The target was a C40 family peptidase from Vibrionaceae.

Target sequence: MISFAKQYLGTRYVWGGITPKGFDCSGFIQYVYKHFDIYIPRTTASYTQLFDKSIPLKKAKVGDLIIFTGTNLKIRKPGHAGIITEVKPGILKFIHSSSSKKHFGVTETSYYQSGYPKRFLTVIQMPNPSKREP

Starting minibinder: SLFMRRLRRKILRKLRRRIREVEALGIESEDEFIAHLNDIRADLEIESVRSVRRSLGAPMQEALKAVMPIMDEVREELVEALERWRRRMAQ

Predicted structure:
């Protein structure tokens, strides 16, 4: 799954985008998981309303969803998300489609070296794709 | 199915009403306009998924798969609404 997601590094951000012609945040995540027959909500705000498998950051695994506020830190609602790509002591990386000018489009971000810790809300535990039958 | 066709019709009717309401606000900031569109999309998705789960007893994965075509149509209309707004802002 992670190697598939990384094929789209550099794909531009397009609001409402759901294909490799341009992705928004949740459109990218949905596209990646749909390739593995896992269905997620279309809207980032729906993740915490519809999924009930929130876990603390210290229990996060590769392939789980990391959920953030939007850019207004006073509003503690889901506004952005990514797929966790690496978890080691002191290291967490995630791949996401960002609308930011600095990292426009699908990029991989080093969580602890970014502004994202201030925006952290939760992690959503995701099904392991390797358990799916052919 | 008849249930899914009725749900689609209901959701699209609500979508069009919500879009008209947001367009009537006279919003001049693209970020603010998009924030309203995101709220519409989230509200309608939550309603759609919960309706399928409650009425059909569907597991979450089946409900998400079933509403995807409705959410695709919602996306198309929201993208069109944003394009209309952008044209209005350009003159």
């Amino acid at each position: 799954m992670i190697s598939f997601a990384k094929q789209y590094l550099g794909t531009r951000y397009v609001w409402g985008g759901i294909t490799p012609k341009g992705f928004d945040c949740s459109g990218f995540i949905q596209y990646v998981y749909k390739h593995f027959d896992i269905y997620i909500p279309r809207t980032t705000a729906s993740y915490t309303q519809l999924f009930d498998k929130s876990i603390p950051l210290k229990k996060a695994k590769v392939g789980d969803l990391i959920i953030f506020t939007g850019t207004n830190l006073k509003i503690r609602k889901p506004g952005h998300a990514g797929i966790i790509t690496e978890v080691k002591p002191g290291i967490l990386k995630f791949i996401h489609s960002s609308s930011s000018k600095k990292h426009f489009g699908v990029t991989e971000t080093s969580y602890y070296q970014s502004g994202y810790p201030k925006r952290f809300l939760t992690v959503i535990q995701m099904p392991n794709p390797s358990k799916r039958e052919p | 199915s008849l249930f899914m066709r009725r749900l689609r019709r209901k959701i699209l009717r609500k979508l069009r009403r919500r879009i008209r309401e947001v367009e009537a606000l006279g919003i001049e900031s693209e970020d603010e306009f998009i924030a309203h569109l995101n709220d519409i999309r989230a509200d309608l998705e939550i309603e759609s998924v919960r309706s399928v789960r409650r009425s059909l007893g569907a597991p979450m994965q089946e409900a998400l798969k079933a509403v995807m075509p409705i959410m695709d149509e919602v996306r198309e209309e929201l993208v069109e609404a944003l394009e209309r707004w952008r044209r209005r802002m350009a003159q």

All structures and effects on binding were computed, not measured.

The first round combined R50Q+Q61W. Binder R50 had hydrogen-bonded to the backbone of target Q49, and binder Q61 to that of target Y39, on which it also packed. With these replacements, predicted binding declined from the baseline, initially the starting design. Q50 made no steady contact and W61 only grazed Y39, so either lost bond might have contributed.

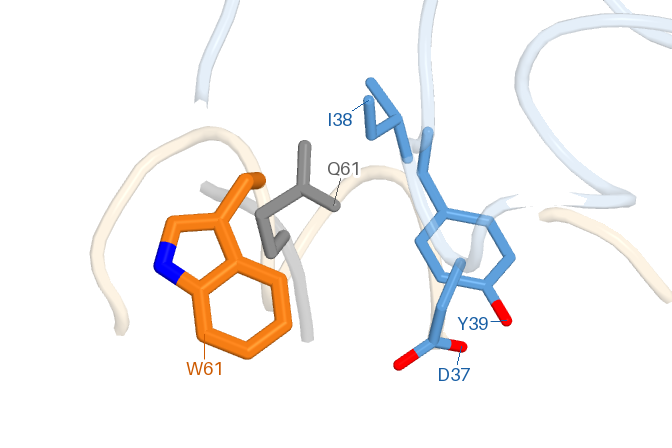
Q61W near target D37, I38 and Y39, with the old side chain gray, the new one orange and target residues blue. Here and below, any dashes link polar atoms that lie close in one sampled model; the text counts only contacts that most of the models share.

In L37A+E45Q, binder L37 had rested on target W15. Binder E45 had packed on target P41 and R42 and hydrogen-bonded to the R42 and T43 backbone and to T43 and S46. The variant was predicted to stick less well than the baseline. A37 still touched W15, but Q45 kept only the P41 packing and the R42 bond, suggesting that a neutral amide suited these donors less than a carboxylate.

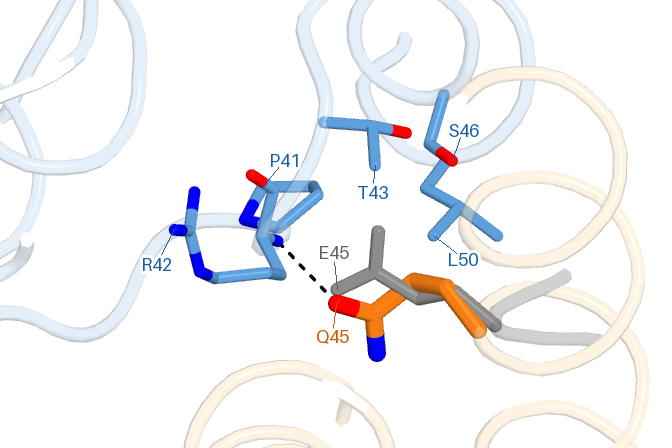
E45Q beside target P41, R42, T43, S46 and L50.

E45R+M71E replaced the same glutamate and binder M71, which had brushed target R42. This binder was expected to bind far less avidly than the baseline. No reliable pose emerged, although an arginine would plausibly be repelled by R42 and could not accept the glutamate's hydrogen bonds.

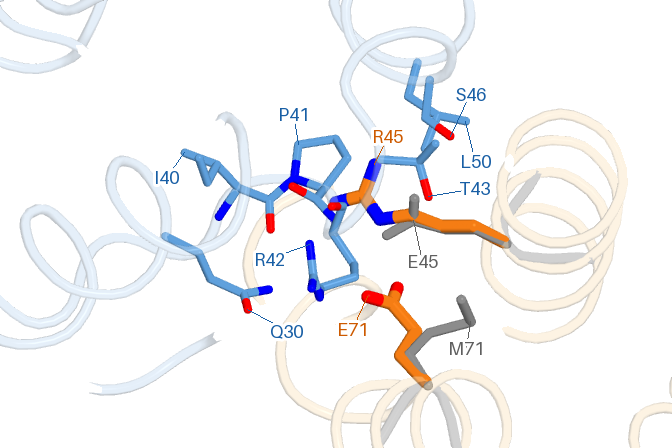
E45R+M71E overlaid on the earlier pose, with target Q30, I40 to T43, S46 and L50.

E45V+V79A changed the hydrogen-bonding E45 and binder V79, which had packed on target W15. Computationally, the pair bound much less favorably than the baseline. V45 merely skimmed its target neighbors and A79 lost steady contact, so both polar anchoring and nonpolar packing had probably suffered.

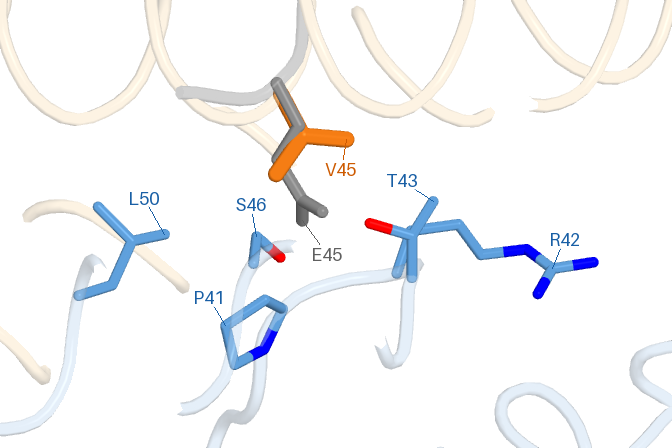
E45V among target P41, R42, T43, S46 and L50.

Before V49L+K65D, binder V49 had lain against target L50, and binder K65 against target Y39. The prediction placed the variant far below the baseline. Its pose was uncertain, but a short, acidic aspartate may have been unable to cover the aromatic ring as lysine had.

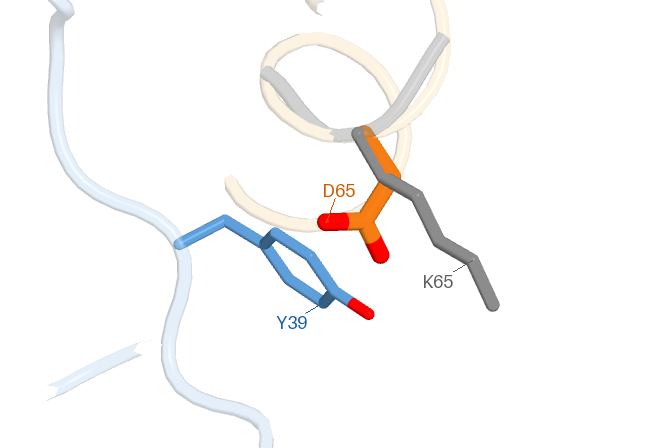
K65D overlaid on the earlier pose beside target Y39.

A42V enlarged a binder alanine that had packed on target T43. When it was introduced, modelled binding declined. V42 touched both T43 and target A45, so the contacts did not explain the loss, although valine generally suits a helix less well than alanine.

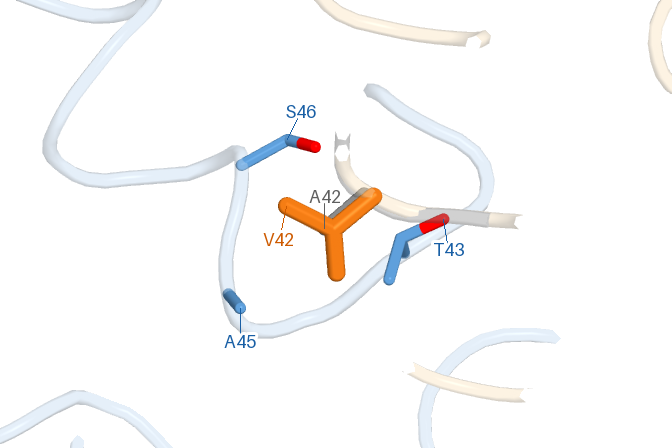
A42V near target T43, A45 and S46.

In D72F+L82V, binder D72 had only grazed target I18, while binder L82 had packed on target W15. The variant was predicted to hold the target less well than the baseline. F72 packed on I18, V82 still met W15, and binder R75 gained a backbone bond to target G16, though binder R41 left target R42. These changes offered no clear explanation.

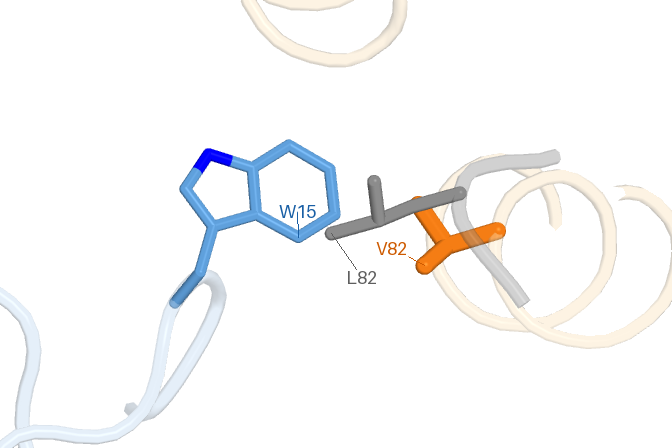
L82V beside target W15.

E45I+L82P replaced the glutamate bonded to target R42, T43 and S46 and the leucine on target W15. Expected binding was far weaker than the baseline's. No dependable pose was found. Isoleucine offers no side-chain hydrogen bonds, and proline may have distorted the binder's third helix.

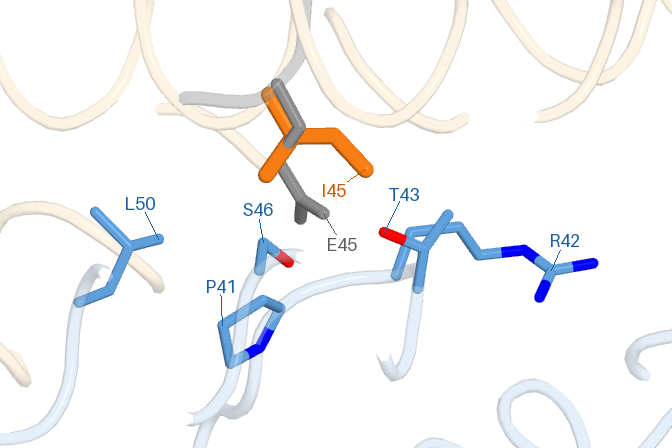
E45I with target P41, R42, T43, S46 and L50.

L15V altered a residue in the binder's first helix that had no steady target contact. Computationally, it bound comparably to the baseline and was not retained. V15 also stayed clear of the target, which probably explained the tolerance, although binder R75 again gained its bond to target G16.

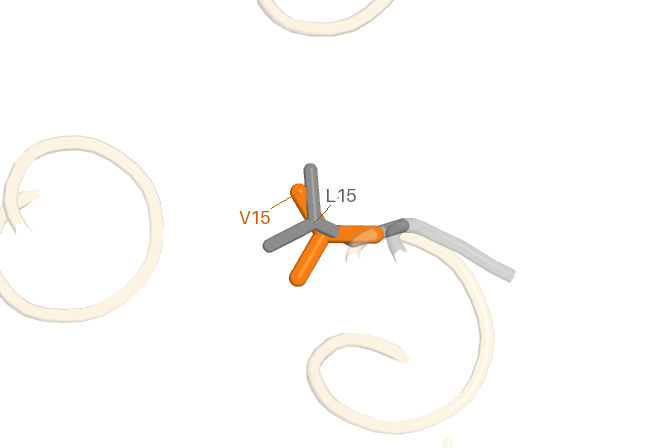
L15V, with no target residue close enough to draw.

E45H+M68R changed the bonded glutamate and binder M68, which had packed on target Q30, K34 and Y39. The prediction put this variant far below the baseline. It could not be placed with confidence. Histidine lacked the negative charge, and arginine may have brought an unwelcome positive one near K34.

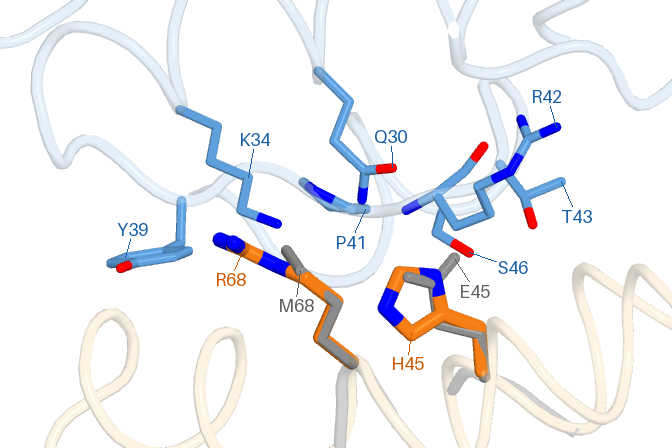
E45H+M68R overlaid on the earlier pose, with target Q30, K34, Y39, P41 to T43 and S46.

E45D+R50N shortened the glutamate bonded to target R42, T43 and S46 and replaced the arginine bonded to target Q49. Predicted binding improved, and this became the baseline. D45 kept all the hydrogen-bond partners and packed on R42 and T43, while N50 hardly reached Q49. Binder R41 shifted from target R42 to W15. The shorter carboxylate may have fitted more snugly, but neither replacement was tested alone.

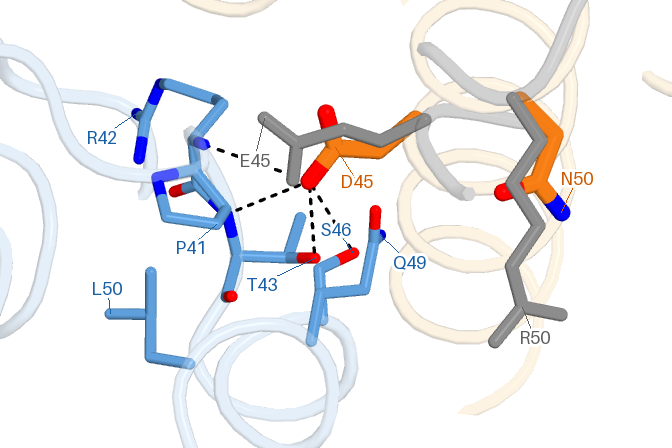
E45D+R50N with target P41, R42, T43, S46, Q49 and L50.

K65E reversed the charge of the binder lysine lying on target Y39. The variant was predicted to stick far less well than the new baseline. No trustworthy pose remained. This single replacement suggested that lysine's contact with the ring mattered, or that an acid was unwelcome near target D37.

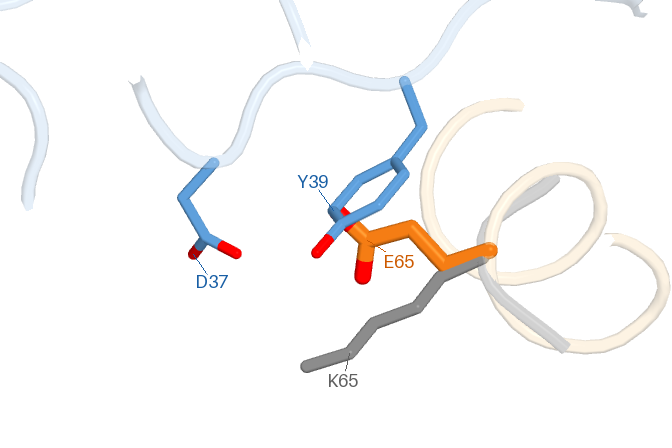
K65E overlaid on the earlier pose near target D37 and Y39.

In N38S+S55A, binder N38 had hydrogen-bonded to and packed on target W15, whereas binder S55 had made no steady contact. This binder was expected to bind more avidly than the baseline and replaced it. S38 kept the bond without the packing, and A55 remained off the interface. Serine may have fitted more easily, or alanine may have steadied the helix.

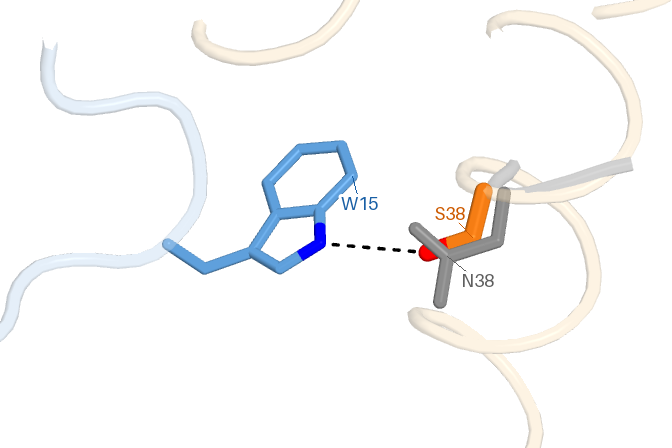
N38S beside target W15.

A42P+L64K changed binder A42, then in light contact with target T43, A45 and S46, and binder L64, which had packed on target Y39, I40 and P41. Computationally, it bound far less favorably than the baseline. The pose was unresolved. Proline could have kinked the second helix, and lysine would have put a charge on a nonpolar patch.

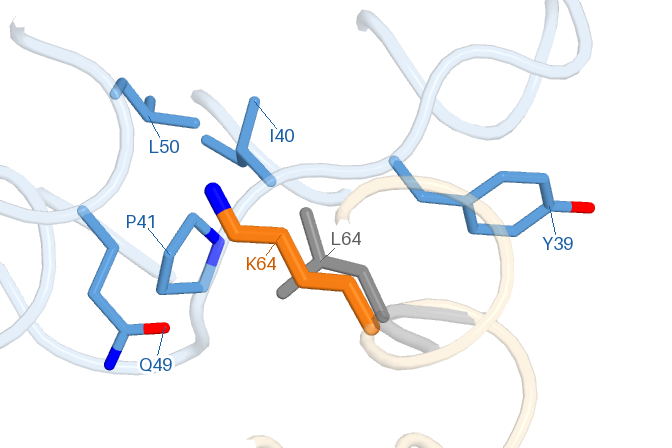
L64K overlaid on the earlier pose, with target Y39, I40, P41, Q49 and L50.

Before I34H+I46L, binder I34 had packed on target W15, and binder I46 on target S46. The prediction ranked the pair far below the baseline. H34 still met W15, L46 shifted to target Q49, and binder N50 gained a bond to Q49. The contacts did not account for so large a loss.

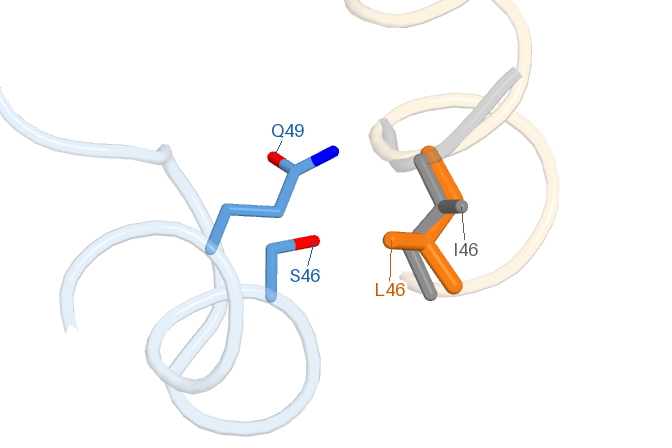
I46L near target S46 and Q49.

D45P+K65Q replaced the binder aspartate bonded to target R42, T43 and S46 and the lysine on target Y39. With both introduced, modelled binding fell sharply from the baseline. No credible pose was obtained. Proline removed the carboxylate and probably strained the helix, while glutamine, like the acids tried earlier, lacked lysine's positive charge.

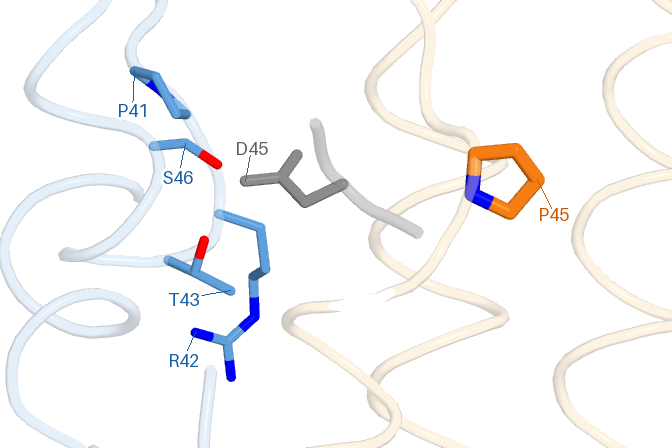
D45P overlaid on the earlier pose, with target P41, R42, T43 and S46.

R41M replaced a binder arginine that had packed on target W15 and T43 and formed a salt bridge with target D24, but had sat near the like charge of target R42. The variant was predicted to stick better than the baseline and was retained. M41 packed on W15, R42 and T43. Relief of repulsion and nonpolar packing apparently outweighed the loss of the salt bridge and of the bond from binder D45 to target S46.

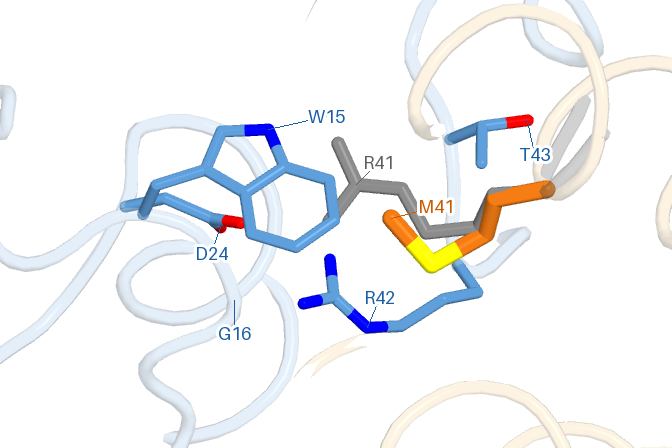
R41M among target W15, G16, D24, R42 and T43.

The best design carried N38S+R41M+E45D+R50N+S55A. It had a confidently modelled interface and was predicted to bind far better than the start.

Final sequence: SLFMRRLRRKILRKLRRRIREVEALGIESEDEFIAHLSDIMADLDIESVNSVRRALGAPMQEALKAVMPIMDEVREELVEALERWRRRMAQ

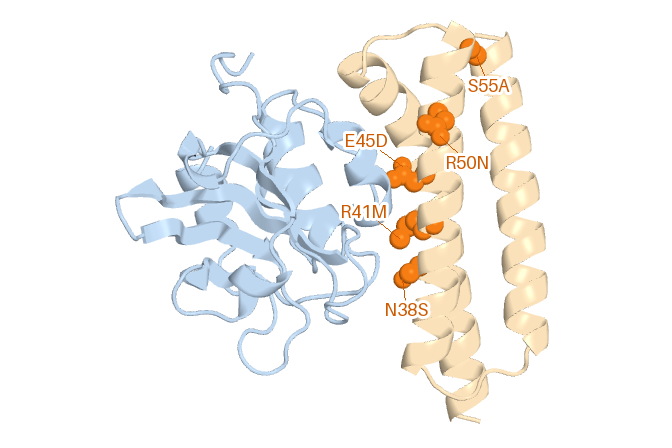
The final complex, with the target pale blue, the binder pale orange and side chains differing from the start as orange spheres.

The predictions favored a carboxylate at binder position 45, aspartate in the best design, bonded to the target's R42–T43 loop. Every variant without one fared worse, although each carried a second replacement. Beside it, neutral methionine was preferred to arginine at 41, and alanine to valine at 42. Target W15 was served by nonpolar binder I34, L37, M41, L78 and L82, with a hydrogen bond from the small S38. Around target Y39, the favored binder residues were Q61 for a backbone hydrogen bond, L64 and M68 for nonpolar packing, and lysine at 65. Binder I46, V49 and M60 covered the target's A45–Q49 stretch, and binder R75 reached target G16 and I18. The predictions argued against an acid at 65 and, less directly, against prolines in the interface helices or positive charges at 45, 64 and 68.